# Fitting an antibody to a CENP-V/GFA domain-containing protein

How can one antibody surface satisfy aromatic side chains, exposed loop backbone and charges of both signs? This site on a CENP-V/GFA domain-containing protein presents all three, and covering a nonpolar patch risks burying a polar neighbour without a partner. Every structure and every effect on binding described here is computed, not measured.

Target sequence: MNGRCTCGAIRFHLTDTPLIIHCCHCTWCQRETGSAFALNAMIETRCVALDAGRPHDVTLPSASGKGQIVARCPTCEVALWSHYAGGGRAFAFVRIGTLDRAAELTPDVFIYTDTAPPWITFPEGARVFPEYYRRSTTWRPEALARREAELARQARQHEQQQQQQQEAPERWTTL

Starting antibody Fv: VH: QVQLVQSGAEVKKPGASVKVSCETSGYDAFDRQISWVRQAPGHGLEWMGWIEDFFEGTNYAQKLQGRVTMTTDTSTSTAYMELRSLRSDDTAVYYCARFSMNRGTLDYWGQGTLVTVSS VL: DIQMTQSPSSVSASVGDRVTITCRASQGIFDFLAWFQHKPGKAPKLLIYAADYLFSGVPSRFSGSGSGTDFTLTISSLQPEDFATYYCQQYLDEEYTFGQGTRLEIK

Structure prediction before any mutation:
Amino acid sequence: MNGRCTCGAIRFHLTDTPLIIHCCHCTWCQRETGSAFALNAMIETRCVALDAGRPHDVTLPSASGKGQIVARCPTCEVALWSHYAGGGRAFAFVRIGTLDRAAELTPDVFIYTDTAPPWITFPEGARVFPEYYRRSTTWRPEALARREAELARQARQHEQQQQQQQEAPERWTTL
Amino acid sequence: QVQLVQSGAEVKKPGASVKVSCETSGYDAFDRQISWVRQAPGHGLEWMGWIEDFFEGTNYAQKLQGRVTMTTDTSTSTAYMELRSLRSDDTAVYYCARFSMNRGTLDYWGQGTLVTVSS
Amino acid sequence: DIQMTQSPSSVSASVGDRVTITCRASQGIFDFLAWFQHKPGKAPKLLIYAADYLFSGVPSRFSGSGSGTDFTLTISSLQPEDFATYYCQQYLDEEYTFGQGTRLEIK
Repeated sequence: MNGRCTCGAIRFHLTDTPLIIHCCHCTWCQRETGSAFALNAMIETRCVALDAGRPHDVTLPSASGKGQIVARCPTCEVALWSHYAGGGRAFAFVRIGTLDRAAELTPDVFIYTDTAPPWITFPEGARVFPEYYRRSTTWRPEALARREAELARQARQHEQQQQQQQEAPERWTTL
Repeated sequence: QVQLVQSGAEVKKPGASVKVSCETSGYDAFDRQISWVRQAPGHGLEWMGWIEDFFEGTNYAQKLQGRVTMTTDTSTSTAYMELRSLRSDDTAVYYCARFSMNRGTLDYWGQGTLVTVSS
Repeated sequence: DIQMTQSPSSVSASVGDRVTITCRASQGIFDFLAWFQHKPGKAPKLLIYAADYLFSGVPSRFSGSGSGTDFTLTISSLQPEDFATYYCQQYLDEEYTFGQGTRLEIK
């Protein structure tokens, strides 16, 4: 699945299917997008492959105190994906609207609908949650396994990074 | 309905440890983040730290670094806070409170657990 | 740390009175400010979040205002159940901090 920013300076593709597709109606998502919701494909960051350009990271304050990191095109400033800062960069929340075949992707879940604008209606049979869902009963089994594998991979990578950081010159530990 | 139910009151001697549990129910979340807040007699509320289960991250108040450990058990939806090397000024009511992504702060709180540290 | 300073530290008021409590942050926190009510022997209750949004089930006599560094909680017509200690709390930073509290007592 290929994606890009508006101006085309950033191009990328997904190397696997999304773990889950969220249509999120929380007030943070509404403000961040300037829309009634944010439509995101959650996927492992290693599955988001850059084909051209390099996004610029913007750190936004968040209500959790952890912040969010939004990857934007440095030229046209379109938001491509985000990370929850407290969770590292293991998973990306890719803006579905930046994917070339976005219309083929439908939400798996509609979440935080208790703050959705009152004019929003949902498709018949939609999985609608006033707040959130239980992951163990909602994600496909293969997506659950992928999450566990990615968390394990990140743990090993973190241990390797700590060894490299402990061996780095002191100026690597300053601003 | 959202509920946070904490373990019962404890009496400890200086130098001991205490572990308070907080069982959550009535909601699902992307990331079950639980904060711990305490109140010593005659004092205001003091945030101690949080733990979350999706990324297994913690963040402890700087003042408590080295003395506090927070853990979760996702199979029982229970968060734990352990405070070690107790001192008399650790006498307080200890609360757990859930983070609400939609509201951005701590919306539902446990009933509190009185921990008394006396010699 | 972002320090939160409440004023006044205590207030005596009668049922039916209008009560105003202020909170000042040591630096800008946008609207990442909450108000809590705390009664002895009970859990704190969220009243207001995002500076001026009323939490579900909270009576409409409670309102919040402000942004940046200066914030206000108002109770428009004090009721007997409103006697409590009130705390502001910032949640912009990694370490949440509370104001020192304002004790509201019956006159």

Binder residues are marked HC (heavy chain) or LC (light chain); unmarked residues are the target's. Numbering is sequential along each chain. Each trial modifies the parent sequence, the best design up to that point.

## HC Asp28 to Ser, HC Phe99 to Leu

HC Asp28 lies against Tyr133 and forms a salt bridge with Arg134, while HC Phe99 rests on Ala63 and Ser64. What follows when both shrink?

The modelled interface deteriorates, and the parent stays. The variant has no reliable placement; losing either the charge pair or the ring could be responsible.

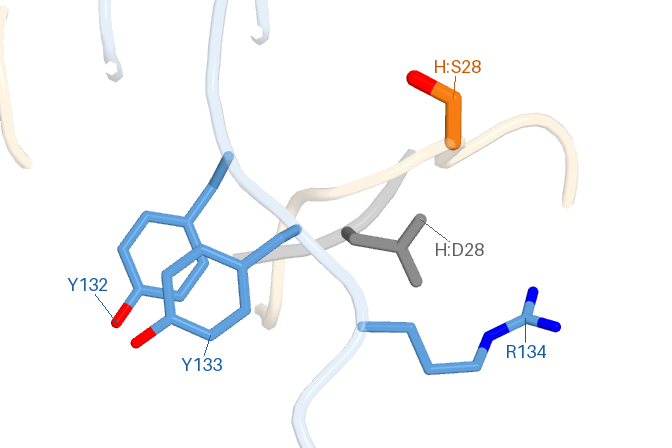
HC Asp28 to Ser near Tyr133 and Arg134, overlaid on the parent's pose, with the old side chain gray, the new one orange and target residues blue. Throughout, dashed lines are the polar contacts of just the one model drawn; only those that persist from model to model count as bonds in the text.

## HC Phe55 to Ser, HC Arg98 to Leu

HC Phe55 covers Tyr84, Gly87 and Phe91, and HC Arg98 pairs with Glu131. Can a small hydroxyl and a hydrocarbon take over?

The pair is predicted to impair binding and is dropped. No dependable pose emerges, but serine presumably covers less aromatic surface, and leucine cannot balance a carboxylate.

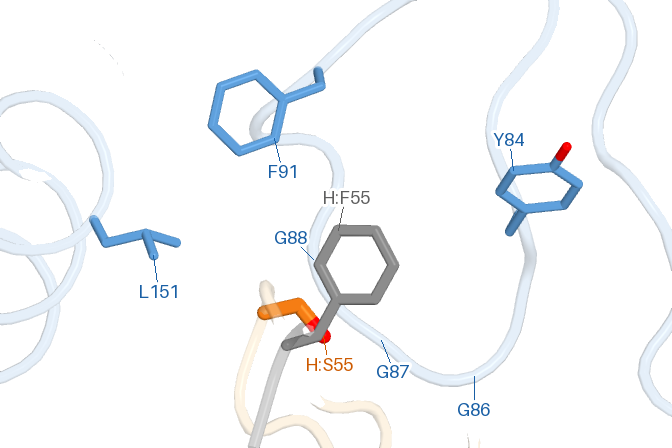
HC Phe55 to Ser beside Tyr84, Gly87 and Phe91.

## HC Gln33 to Tyr, LC Phe32 to Met

HC Gln33 hydrogen-bonds to Lys66, and LC Phe32 sits on Pro61 and Ser62. What does adding one ring and removing another do?

Predicted binding is essentially unchanged, so the parent remains. HC Tyr33 meets Ser64 and Lys66, while LC Met32 finds no stable partner. New packing at Gly65 and Gly86 may offset losses that include the HC Asp31 salt bridge to Lys66.

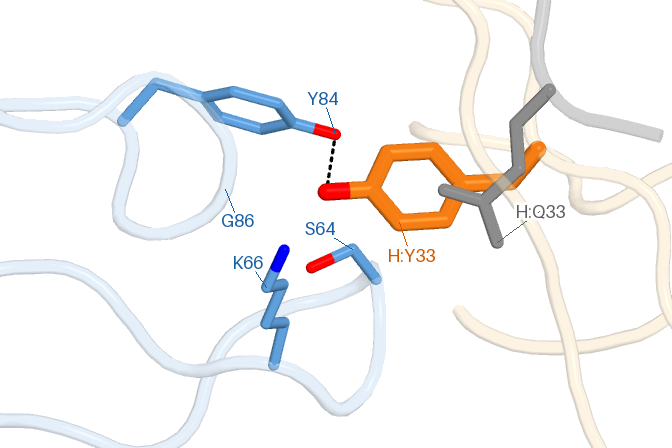
HC Gln33 to Tyr beside Ser64 and Lys66.

## HC Phe30 to Ile, HC Phe55 to Val, HC Asn102 to Ile

HC Phe30 nestles among Met42, Tyr84, Phe93 and Tyr132, and HC Phe55 also reaches Tyr84. HC Asn102 touches Cys26, Tyr112 and Thr115 and hydrogen-bonds to Asp114. Will branched aliphatic side chains serve?

The modelled interface deteriorates, and none is kept. The pose is uncertain, though branched groups plausibly fit aromatic surfaces less well, and isoleucine cannot supply the side-chain hydrogen bond.

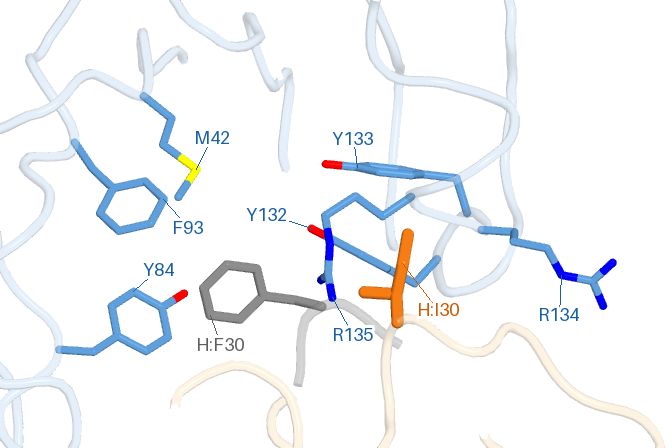
HC Phe30 to Ile among Met42, Tyr84, Phe93 and Tyr132, overlaid on the parent's pose.

## HC Tyr27 to Leu, HC Gln33 to Val, HC Phe55 to Met

HC Tyr27 grazes Glu131, HC Gln33 bonds to Lys66, and HC Phe55 lies on the patch around Phe91. Is nonpolar character enough here?

These substitutions are predicted to impair binding and are discarded. With no trustworthy pose, one can only suspect the missing hydrogen bond or the lost rings.

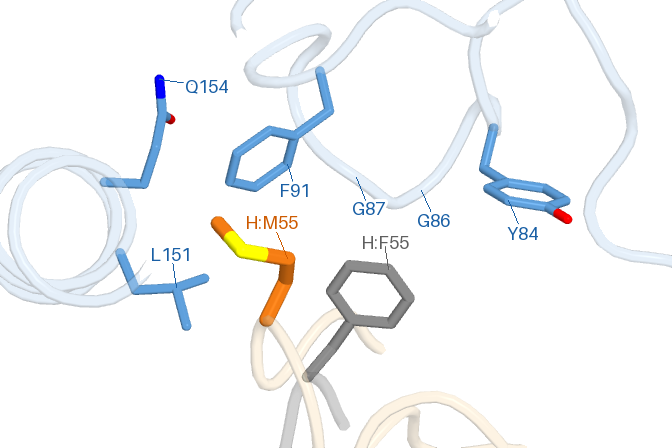
HC Phe55 to Met near Tyr84, Gly87 and Phe91.

## HC Asp28 to Tyr, HC Phe30 to Ile, HC Phe99 to Arg

The old residues contact Arg134, the hollow around Phe93, and Ala63 with Ser64, respectively. How does the site take this redistribution of rings and charge?

The parent stays, because the modelled interface deteriorates. The binder's position is unresolved. Both trials replacing HC Asp28 remove its salt bridge, but both also replace HC Phe99, so the cause remains open.

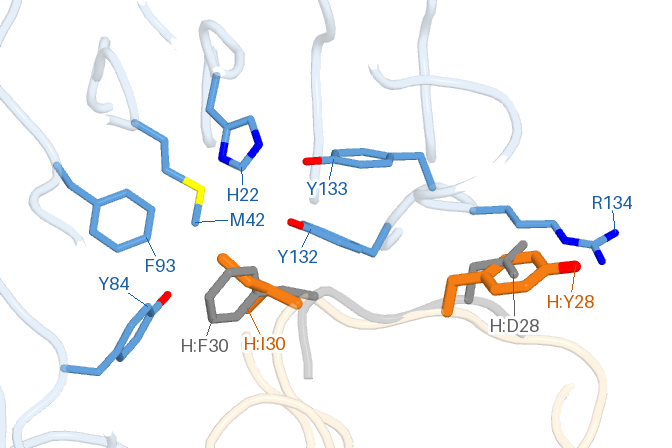
HC Phe30 to Ile and HC Asp28 to Tyr near Phe93, Tyr132 and Arg134.

## HC Glu56 to Arg, HC Met101 to His, HC Asn102 to Asp

HC Glu56 has no lasting target contact, HC Met101 leans on Tyr112, and HC Asn102 bonds to Asp114. What comes of reversing one charge and adding an imidazole and an acid?

The modelled interface improves, and all three enter the parent sequence. HC Arg56 pairs with Glu148 and lies along Leu151, despite the like charge of nearby Arg147. HC His101 reaches Cys26, Tyr84 and Tyr112, and HC Asp102 hydrogen-bonds to Thr27's side chain and backbone. Together these probably outweigh the loss of HC Asp31's salt bridge.

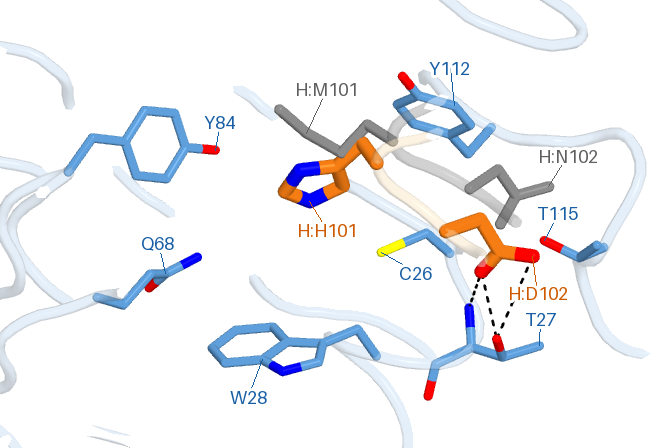
HC Asn102 to Asp and HC Met101 to His near Cys26, Thr27, Tyr84 and Tyr112.

## HC Asp53 to Gln, LC Leu92 to Met

In this parent, HC Asp53 pairs with Arg135 and its backbone bonds to Arg147; LC Leu92 touches Pro61. Do these modest-looking substitutions matter?

They are predicted to impair binding severely and are set aside. No credible pose results. Neutralising an acid beside target arginines is the likelier cause, though it is not tested alone.

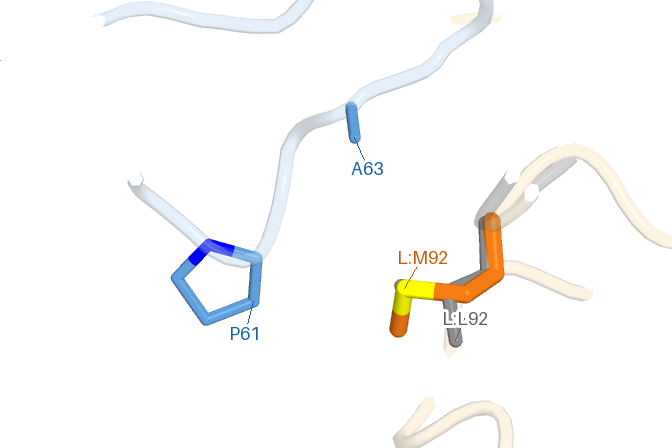
LC Leu92 to Met near Pro61 and Ala63, overlaid on the parent's pose.

## LC Phe30 to Leu

LC Phe30 presses against Pro61. What happens with a smaller hydrophobe?

This lone substitution is predicted to improve binding and is retained. LC Leu30 only brushes Pro61, and HC Asp31 regains its salt bridge to Lys66. Less bulk may let the binder settle differently, but the local contacts do not explain the gain.

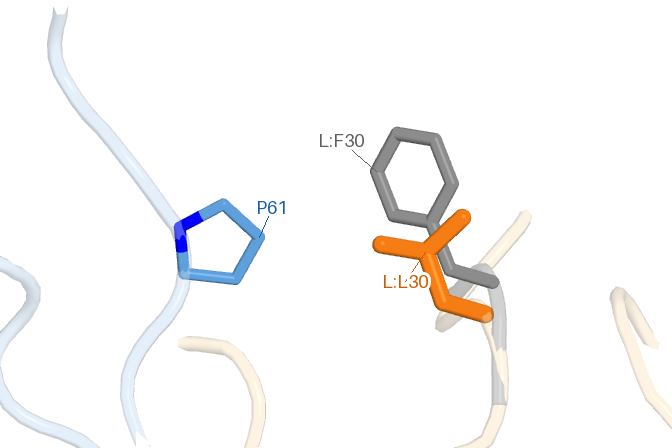
LC Phe30 to Leu beside Pro61.

## HC Ala29 to Met, HC Phe55 to Trp, LC Leu30 to Phe

HC Ala29 skims Tyr132, HC Phe55 contacts Gly87 and Phe91, and LC Leu30 skims Pro61. What if all three grow?

The modelled interface deteriorates sharply, leaving the parent in place. The variant cannot be placed with confidence. It undoes the preceding gain, and the other enlargements may add crowding.

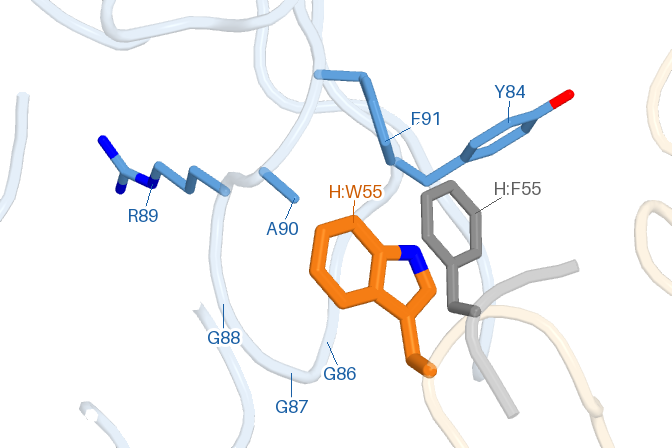
HC Phe55 to Trp near Tyr84, Gly87 and Phe91.

## HC Phe55 to Trp, HC Ser100 to Tyr

HC Phe55 still rests on Gly87 and Phe91, while HC Ser100 has no regular partner. How do larger aromatics fare at both?

Predicted binding is greatly impaired, and neither is adopted. Yet HC Trp55 extends to Tyr84, Gly86 and Phe93, and HC Tyr100 meets Tyr112 and Glu131 and bonds to Asp114. HC Phe30 loses Tyr84, so tryptophan may displace its neighbour. More contact need not mean a better fit.

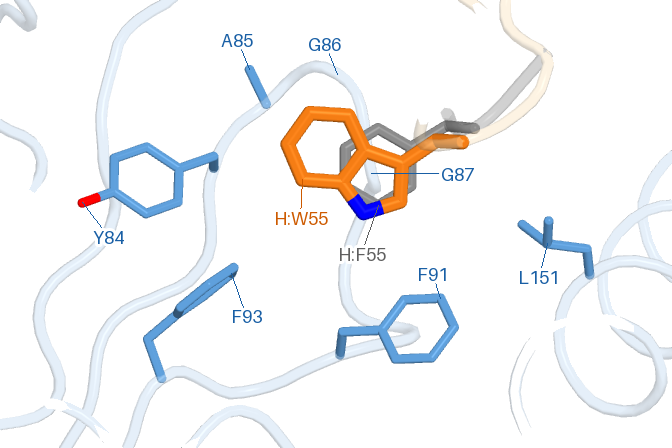
HC Phe55 to Trp among Tyr84, Gly86, Phe91 and Phe93.

## LC Tyr91 to Thr, LC Asp93 to Ser

Both old residues only just reach Gly65. What do small hydroxyl side chains do beside this loop?

The modelled interface improves, and both are carried forward. LC Thr91 makes a backbone-to-backbone hydrogen bond with Ser64, and LC Ser93 grazes Ser64 and Gly65. LC Glu94 replaces HC Asp31 as Lys66's salt-bridge partner. Smaller residues probably let the backbones approach.

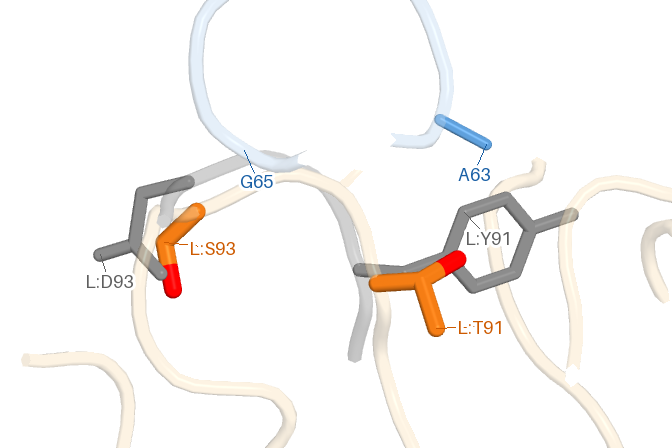
LC Tyr91 to Thr and LC Asp93 to Ser beside Ala63 and Gly65.

## HC Ala29 to Tyr, HC Phe54 to Met, HC Arg56 to Lys

HC Ala29 borders Tyr132, and HC Arg56 pairs with Glu148. HC Phe54 fills a pocket of Met42, Phe91, Arg135, Trp139 and Arg147. Can two similar side chains and an added ring do these jobs?

The set is predicted to impair binding heavily and is not kept. Without a reliable pose the cause is uncertain, but methionine lacks the flat face that suits aromatic and arginine walls.

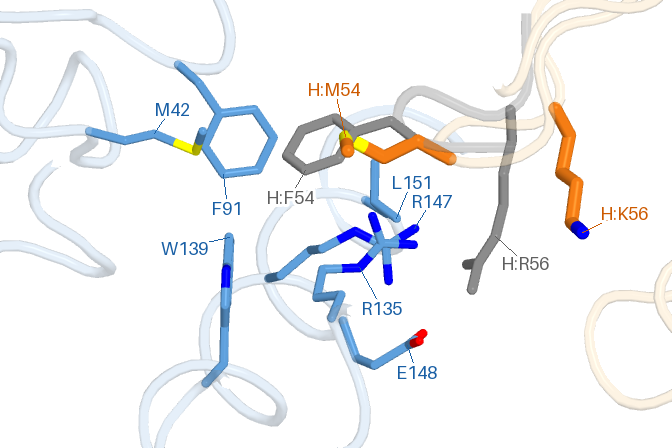
HC Phe54 to Met and HC Arg56 to Lys near Phe91, Trp139, Arg147 and Glu148, overlaid on the parent's pose.

## HC Phe54 to Glu, HC Asp102 to Tyr, LC Phe32 to Tyr

HC Phe54 occupies its arginine-flanked pocket, HC Asp102 now touches Tyr112 near the like-charged Asp114, and LC Phe32 spans Pro61 to Ala63. How do an acid and two phenols compare?

The modelled interface deteriorates markedly, so the parent stands. HC Glu54 keeps only the backbone bond to Arg147, HC Tyr102 meets Tyr112 and Thr115, and LC Tyr32 loses Pro61. The binder shifts, and HC Phe30 leaves Tyr84, Phe93 and Tyr132. The pocket seemingly needs filling more than charge pairing.

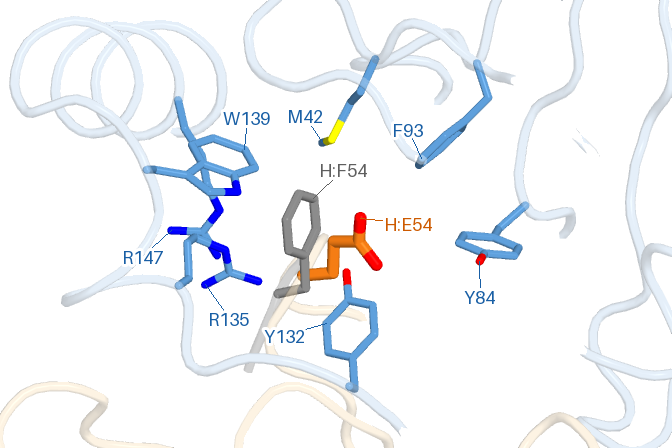
HC Phe54 to Glu near Met42, Arg135, Trp139 and Arg147.

## HC Ala29 to Ser, HC Ser100 to His, LC Leu92 to Tyr

HC Ala29 lightly touches Tyr132, HC Ser100 remains unpartnered, and LC Leu92 skirts Pro61, Ser62 and Gly65. What do a hydroxyl and two rings bring?

Together they are predicted to improve binding and are kept. HC Ser29 grazes Glu131 through Tyr133, HC His100 lies on Tyr112, and LC Tyr92 rests on Pro61. Lys66 loses its salt bridge to LC Glu94 but regains HC Asp31, HC Gln33 and HC Trp50. The added ring packing may help, though no substitution is isolated.

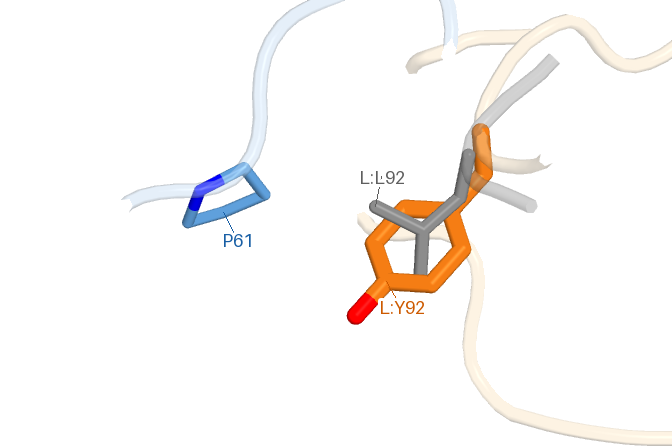
LC Leu92 to Tyr beside Pro61.

## The resulting design

That variant is the best overall, with a confidently modelled interface and predicted binding far better than the start's. It carries HC Ser29, Arg56, His100, His101 and Asp102, and LC Leu30, Thr91, Tyr92 and Ser93.

Final sequence: VH: QVQLVQSGAEVKKPGASVKVSCETSGYDSFDRQISWVRQAPGHGLEWMGWIEDFFRGTNYAQKLQGRVTMTTDTSTSTAYMELRSLRSDDTAVYYCARFHHDRGTLDYWGQGTLVTVSS VL: DIQMTQSPSSVSASVGDRVTITCRASQGILDFLAWFQHKPGKAPKLLIYAADYLFSGVPSRFSGSGSGTDFTLTISSLQPEDFATYYCQQTYSEEYTFGQGTRLEIK

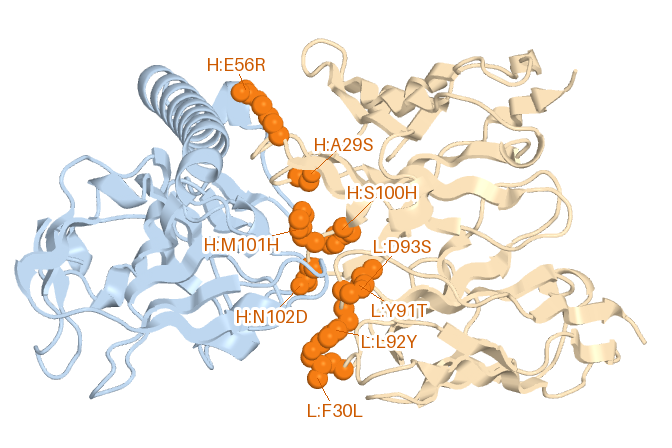
The final complex, with target pale blue, binder pale orange and side chains differing from the start as orange spheres.

## What this target wants

The predictions favor phenylalanines at HC 30, 54 and 55, against the surface around Tyr84, Phe91, Phe93 and Trp139. Every variant replacing one fares worse, though always alongside other substitutions.

Around this core, they favor complementary charges: HC Asp28 for Arg134, HC Asp31 for Lys66, HC Asp53 near Arg135 and Arg147, HC Arg56 for Glu148 and HC Arg98 for Glu131. Histidines at HC 100 and 101 and a hydrogen-bond acceptor at HC 102 appear to suit the region around Thr27 and Tyr112.

Along the Pro61 loop, the models prefer leucine at LC 30, rings at LC 32 and 92, and small polar residues at LC 91 and 93. They argue against bulk at HC 29, tryptophan at HC 55, removing paired charges, and giving up the core's aromatic packing.